The target is a DUF3572 domain-containing protein from Erythrobacteraceae: MGDKYSYEKAFTIPQPPDSRFEDNSLSAQTLALAAIGWLVGDAERAERYMAMTGLDPDALRNGLADDAVLASILEFLTNYEPDLIKAAEALATTPEEIVAAHQELAQ

The starting nanobody, numbered sequentially along its chain: EVQLVESGGGVVQPGGSLRLSCAASGFTIGDYNMYWYRQAAGIERELIAAILPWDLTWYVDSVKGRFTISRDNSENTMYLQMNSLRAEDTGLYYCARLRDPKKYNPVRGKLIWGQGTLVTVSS

Predicted starting complex, target first:
Amino acid sequence: MGDKYSYEKAFTIPQPPDSRFEDNSLSAQTLALAAIGWLVGDAERAERYMAMTGLDPDALRNGLADDAVLASILEFLTNYEPDLIKAAEALATTPEEIVAAHQELAQ
Amino acid sequence: EVQLVESGGGVVQPGGSLRLSCAASGFTIGDYNMYWYRQAAGIERELIAAILPWDLTWYVDSVKGRFTISRDNSENTMYLQMNSLRAEDTGLYYCARLRDPKKYNPVRGKLIWGQGTLVTVSS
């Protein structure tokens, strides 16, 4: 007679999500960080952003941990469609994803 | 050919320090946003630090004050100095860069990754 088995419930090993298609979108924070990197690469664009927010470069540097600052980066883009379109192209995303990320960070 | 190679991982006791390196080839590291991610077992990769133009830096709350991202453009290398390490910092650490928009496709994703370096924090 066999002994009682020591049983760890056999689990169905789930296949991981299909990683080939996973994460073709960026989180709202990652998208905002990518956007500020793109934005500060153009001096005139950076100056317009600083004027809109009242931030100077040191305040921006110290404030990136603040979701309100990250949201303001995306707000700047959503307020001027030519920049929004260029940013979406540069970041391989869509204007709609940038708008959605702004709404997420602004909560 | 763009490549990222992480190194510097190892086994360390809680409270210890490690410095990770990300050697870049095929591009100038100072021209790009650069990122550190980590992945604990059974969890999605987590963005933990970024370094951007103007040396703007960002950290996730769980590492802020303990980790410092930096880069040395003359060596084309990014670093992550990790101090006051905790058991929950255990995982694979990856550096990453966004793929150029014209080279993106769904199969390759939006980020170019290194192979990862393992950090184990245990007593």
């Amino acid at each position: 007679m066999g002994d009682k088995y020591s049983y760890e419930k056999a689990f169905t090993i789930p296949q991981p999500p299909d990683s080939r298609f996973e994460d073709n979108s960026l989180s709202a924070q990652t998208l905002a960080l990518a956007a500020i990197g793109w934005l500060v690469g153009d001096a005139e664009r950076a100056e317009r952003y600083m004027a809109m927010t009242g931030l100077d470069p040191d305040a921006l540097r110290n404030g990136l941990a603040d979701d309100a600052v990250l949201a303001s980066i995306l707000e700047f883009l959503t307020n001027y469609e030519p920049d929004l379109i260029k940013a979406a192209e540069a970041l391989a995303t869509t204007p709609e994803e940038i708008v959605a990320a702004h709404q997420e960070l602004a909560q | 050919e763009v490549q990222l190679v992480e190194s510097g991982g190892g086994v360390v006791q809680p409270g210890g320090s490690l410095r990770l390196s990300c050697a870049a080839s095929g591009f100038t590291i100072g021209d790009y946003n650069m990122y550190w991610y980590r992945q604990a077992a059974g969890i999605e990769r987590e963005l933990i630090a970024a370094i951007l133009p103007w040396d703007l830096t960002w950290y996730v709350d769980s590492v802020k004050g303990r980790f410092t991202i930096s880069r040395d453009n003359s060596e084309n290398t990014m670093y992550l100095q990790m101090n006051s390490l905790r058991a929950e910092d255990t995982g694979l650490y990856y550096c990453a860069r966004l793929r150029d928009p014209k080279k993106y496709n769904p199969v390759r994703g939006k980020l170019i990754w290194g192979q990862g370096t393992l950090v184990t924090v245990s007593s």

All structures and binding changes here are computed predictions, not measurements.

## Candidate 1

Binder Tyr35, which grazes target Thr30, Leu33 and Ala34, goes to Met. Leu56, resting against target Leu60, Arg61 and Leu64, goes to Asp. Carrying both, the nanobody is probably a much weaker binder than the start. No reliable pose emerges, perhaps because Asp puts a charge against leucines, though Met35 may contribute.

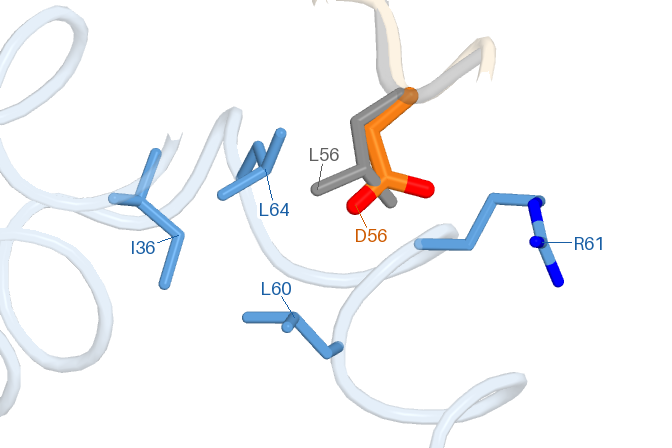
Leu56 to Asp (old side chain gray, new orange) on the earlier pose, with target Leu60, Arg61 and Leu64 in blue. Dashes in these pictures mark polar contacts in a single prediction; the discussion ignores those that don't recur across predictions.

## Candidate 2

The changes are Val107 to Ile and Lys110 to Phe. Val107 has no steady partner, while Lys110 hydrogen-bonds to the target backbone at Asn24 and Ala92 and salt-bridges target Glu97. Set against the start, this variant is predicted to bind far more weakly. Its placement is uncertain, plausibly because Phe cannot make those polar bonds.

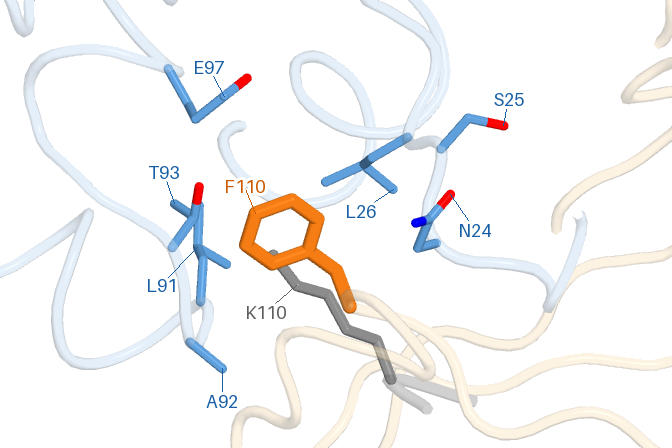
Lys110 to Phe, with target Asn24, Ala92 and Glu97.

## Candidate 3

Leu56 to Phe, beside target Leu60 and Leu64, comes with Leu98 to Ile, where the leucine touches target Leu26. With these changes, affinity will probably drop sharply. There is no dependable pose; either the ring's bulk or isoleucine's branching could be responsible.

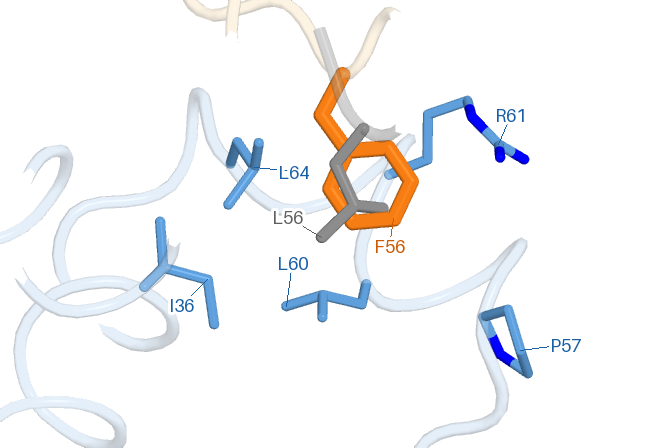
Leu56 to Phe, with target Pro57, Leu60, Arg61 and Leu64.

## Candidate 4

Asn33, which brushes target Leu33, Ala34 and Gly37, becomes Asp, and Leu56, on the target's Leu60 patch, becomes Val. Expect a hit comparable to the start. Val56 reaches only target Leu60, but the pose shifts and binder Trp58 gains a hydrogen bond to target Asp67, which may compensate.

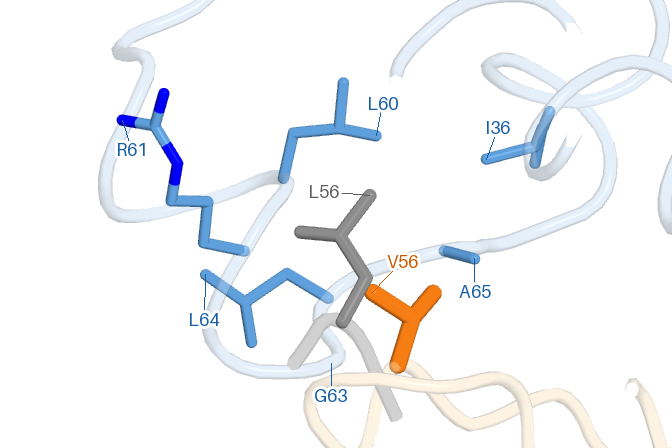
Leu56 to Val, with target Leu60, Arg61 and Leu64.

## Candidate 5

Next come Leu52 to Phe and Trp54 to Tyr. Leu52 touches target Leu33, and Trp54 covers target Val40, Ala46, Met50 and Pro57. Against the start, the variant ties on predicted affinity. In a different pose, Phe52 adds target Ile36 and Gly37, while Tyr54 keeps target Val40 and its own backbone's bond to target Arg61. Gains and losses seem to cancel.

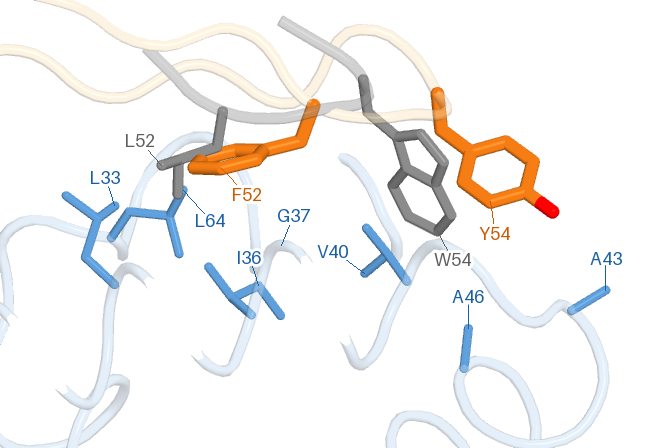
Trp54 to Tyr and Leu52 to Phe, with target Leu33, Ile36, Gly37 and Val40.

## Candidate 6

This combines Leu52 to Ser, Pro53 to Ala and Trp58 to Ser. Together, the old residues cover target Gln29, Leu33, Gly37, Val40 and Leu64. The variant will presumably bind much more weakly than the start. It finds no convincing pose, probably because so much hydrophobic CDR2 surface disappears at once.

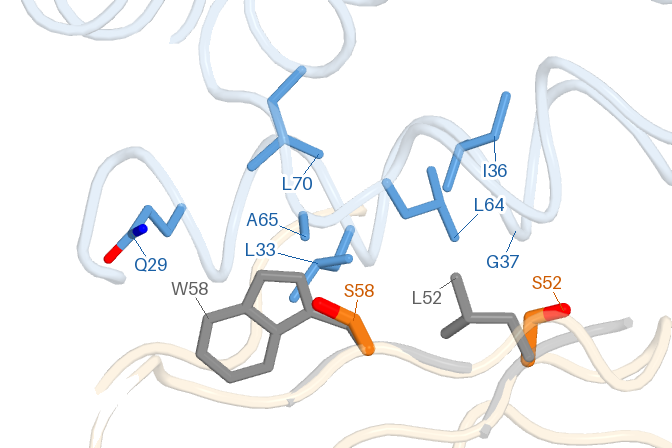
Trp58 to Ser and Leu52 to Ser on the earlier pose, with target Gln29, Leu33 and Leu64.

## Candidate 7

Leu56 to Phe now appears alone, at the contact with target Leu60, Arg61 and Leu64. Carrying it, the nanobody is probably a far weaker binder than the start, and its pose is unresolved. This change suffices to explain candidate 3. Since Val is tolerated, the ring is likely too bulky.

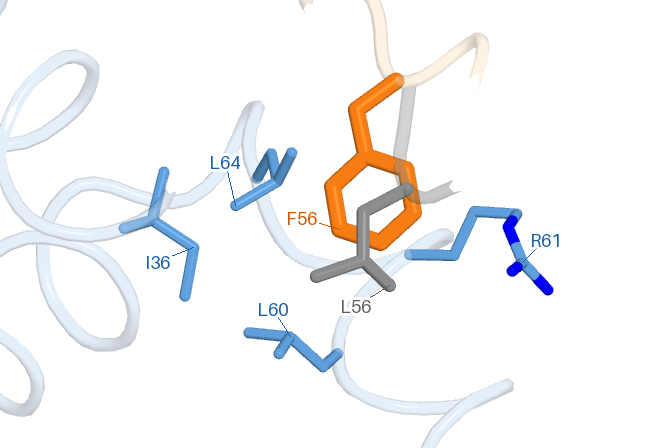
Leu56 to Phe, with target Ile36, Leu60, Arg61 and Leu64.

## Candidate 8

Trp54, on the patch around target Val40, goes to Gln. Trp58, against target Gln29, Leu33 and Leu64, goes to Tyr. Set against the start, this is a stronger predicted binder, and both changes carry forward.

In the shifted pose, Gln54 only skims the target. Tyr58 keeps target Gln29 and Leu33, adds Ala65, Asp66 and Leu70, and hydrogen-bonds to Asp67. A hydroxyl-bearing ring may suit this partly polar surface, although neither change is isolated.

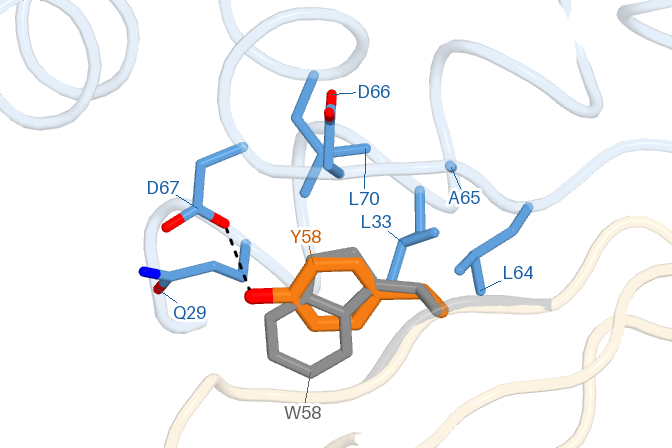
Trp58 to Tyr on the new pose, with target Gln29, Leu33, Asp67 and Leu70.

## Candidate 9

The changes are Ala50 to Val, Leu52 to Tyr and Arg108 to Tyr. Ala50 meets target Leu33, Leu52 meets target Ile36, and Arg108 grazes target Asn24. Affinity will probably fall far below that of the best design so far. No trustworthy pose shows why, though larger residues at 50 and 52 may crowd the target helix.

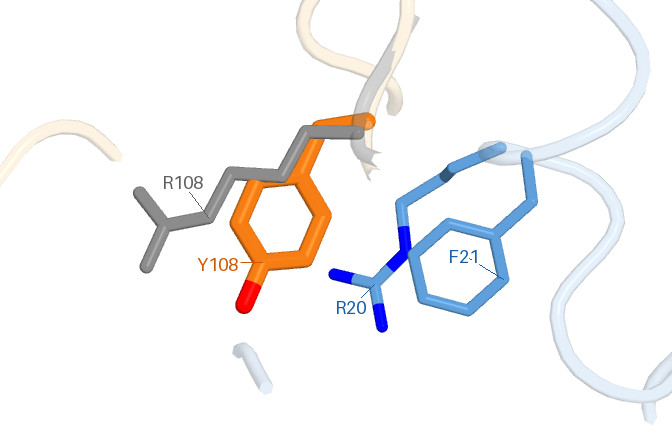
Arg108 to Tyr on the earlier pose, with target Arg20 and Phe21.

## Candidate 10

Tyr35 to Arg joins Tyr58 to Gln and Arg108 to Ile. Both tyrosines lean on target Leu33, and Arg108 makes little contact. The prediction is a much weaker hit than the best design so far, with no settled pose. Replacing rings with flexible polar chains probably costs hydrophobic packing.

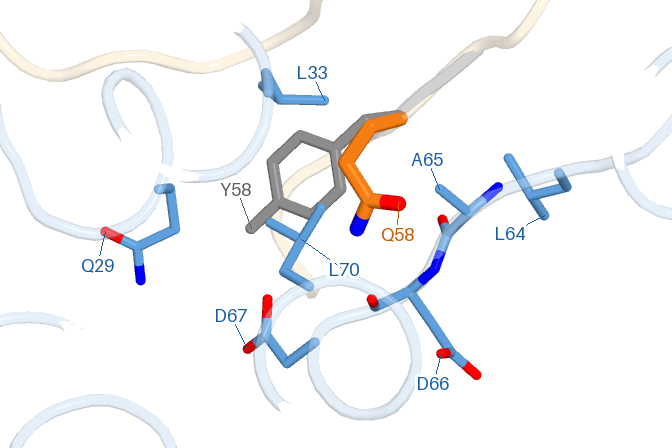
Tyr58 to Gln on the earlier pose, with target Gln29, Leu33 and Asp67.

## Candidate 11

Tyr58, touching target Leu33 and Leu70 among others, becomes Arg, and Leu98, on target Leu26, becomes His. Against the best design so far, the variant loses heavily on computed affinity. It cannot be placed reliably, perhaps because both changes set polar groups against leucines.

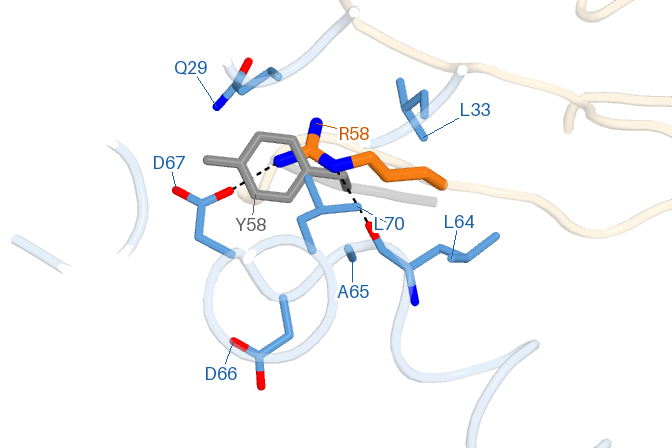
Tyr58 to Arg, with target Leu33, Asp67 and Leu70.

## Candidate 12

Val107, in glancing contact with target Arg20, goes to Tyr. The variant will presumably bind on par with the best design so far, which stays in place. Binder Tyr104 gains a hydrogen bond to target Asn24, but Tyr107 finds no lasting partner, so its ring likely adds little.

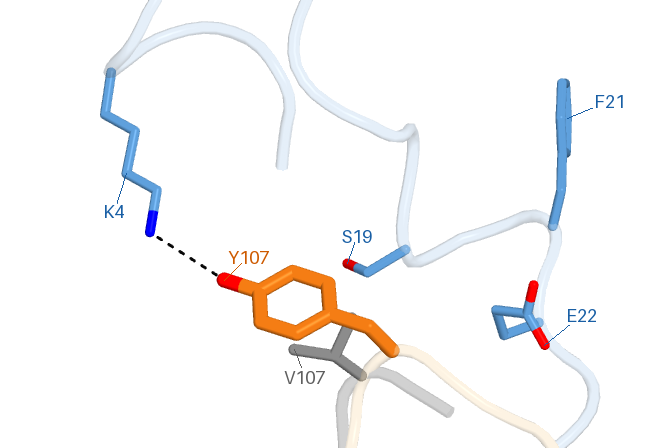
Val107 to Tyr, with target Ser19, Phe21 and Glu22.

## Candidate 13

Arg99 to Glu accompanies Gly109 to Ala. Arg99 has no consistent contact, and the Gly109 backbone hydrogen-bonds to target Asn24. With this pair, the nanobody is probably a stronger binder than the best design so far, and both are kept.

The pose shifts, the Ala109 backbone bonds to target Glu97, and Glu99 just brushes target Ala92. Binder Thr57 and Lys64 gain hydrogen bonds to the target backbone at Leu64 and Ala65. The benefit may come indirectly from a reshaped or stiffer CDR3.

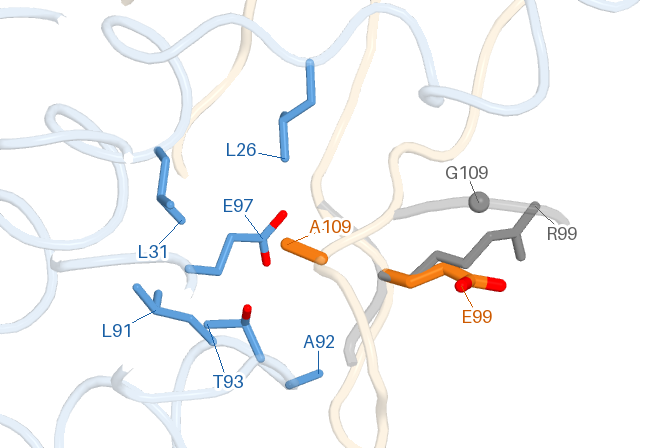
Gly109 to Ala and Arg99 to Glu on the new pose, with target Leu26, Ala92 and Glu97.

## Candidate 14

Tyr35 to Phe is the only change. The tyrosine hydrogen-bonds to the target backbone at Thr30 and Ala34 and lies against target Thr30 and Leu33. Set against the best design so far, the variant is modelled as a stronger binder, so Phe35 stays.

The ring now rests on target Thr30 and Ala34, while binder Asn33 and Gln54 bond to the target backbone at Ala34 and Val40. Dropping the hydroxyl may let the helix seat better, outweighing the lost hydrogen bonds.

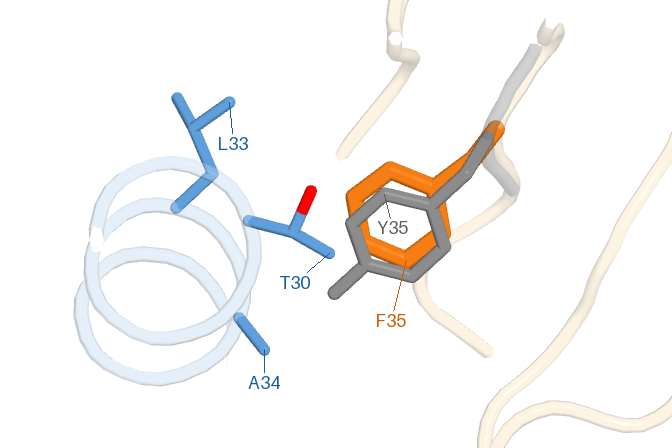
Tyr35 to Phe, with target Thr30, Leu33 and Ala34.

## Candidate 15

Here Pro53 goes to Asn, Val107 to Leu and Arg108 to Lys. Pro53 touches target Gly37, and Val107 skims target Thr93, Thr94 and Glu97. Arg108 bonds to target Ser25 and contacts Glu97. Affinity will probably rise over the best design so far, and all three are retained.

Asn53 hydrogen-bonds to the backbone of target Gly37 and reaches Val40. The Leu107 backbone bonds to target Thr93 and Thr94, while Lys108 stays against target Ser25 and Glu97. The new hydrogen bonds plausibly help, but the credit cannot be divided.

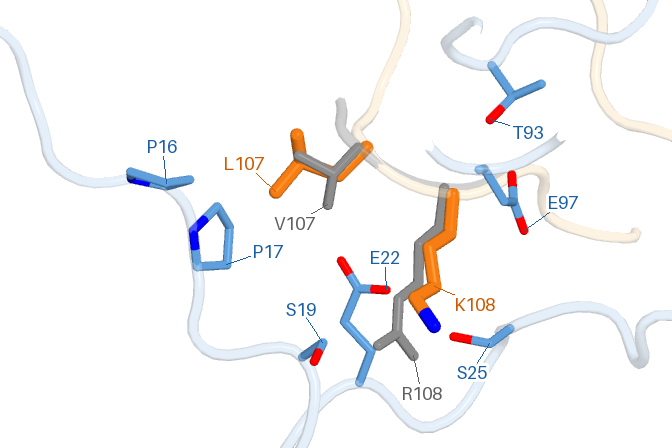
Arg108 to Lys and Val107 to Leu, with target Ser25, Thr93 and Glu97.

## Candidate 16

Gln54 to Trp and Tyr58 to Trp restore the starting residues. Gln54 bonds to the backbone of target Val40, and Tyr58 bonds to target Gln29 while touching Leu33, Leu64 and Ala65. Expect a weaker hit than the best design so far.

Trp54 recovers its old patch, but Trp58 lacks the contacts with target Leu64 and Ala65, and binder Asn105 loses its packing against target Ala92 and Thr93. The larger rings may shift the binder at CDR3's expense.

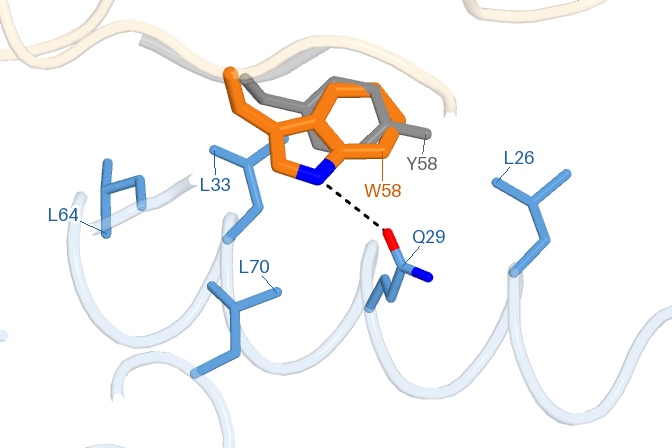
Tyr58 to Trp on the new pose, with target Leu26, Gln29 and Leu33.

## What the predictions favor

Candidate 15 is the best overall, predicted to bind far better than the start: EVQLVESGGGVVQPGGSLRLSCAASGFTIGDYNMFWYRQAAGIERELIAAILNQDLTYYVDSVKGRFTISRDNSENTMYLQMNSLRAEDTGLYYCARLEDPKKYNPLKAKLIWGQGTLVTVSS

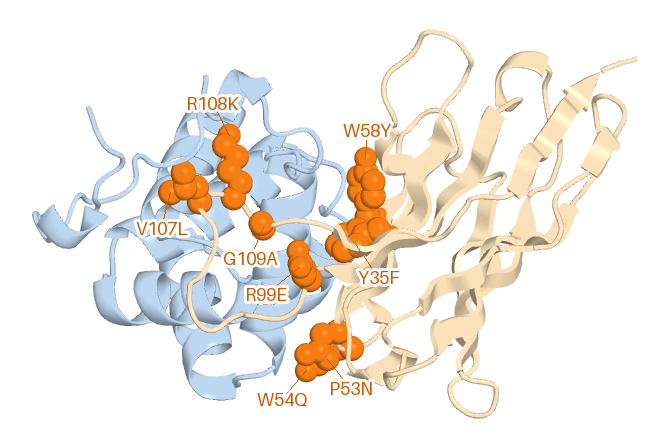
The final complex, target pale blue and binder pale orange, with side chains that differ from the start as orange spheres.

The predictions favor hydrophobic cover for the target helix around Thr30, Leu33 and Ala34, supplied by binder Phe35, Leu52 and Tyr58. Of the retained changes, only Phe35 is tested alone. Aliphatic residues flank this center, with Leu56 against target Val40 and Arg61, and Leu98 against target Leu26 and Leu91.

They also favor polar side chains at binder positions 33, 53 and 54 that bond to the helix's backbone. In CDR3, the backbones of Leu107 and Ala109 engage target Thr93, Thr94 and Glu97, so loop shape may matter most there.

The clearest thing to avoid is Phe at binder position 56. Combined changes also argue against Asp56, polar replacements at 35, 58 or 98, paired tryptophans at 54 and 58, and, in the starting pose, Phe in place of Lys110.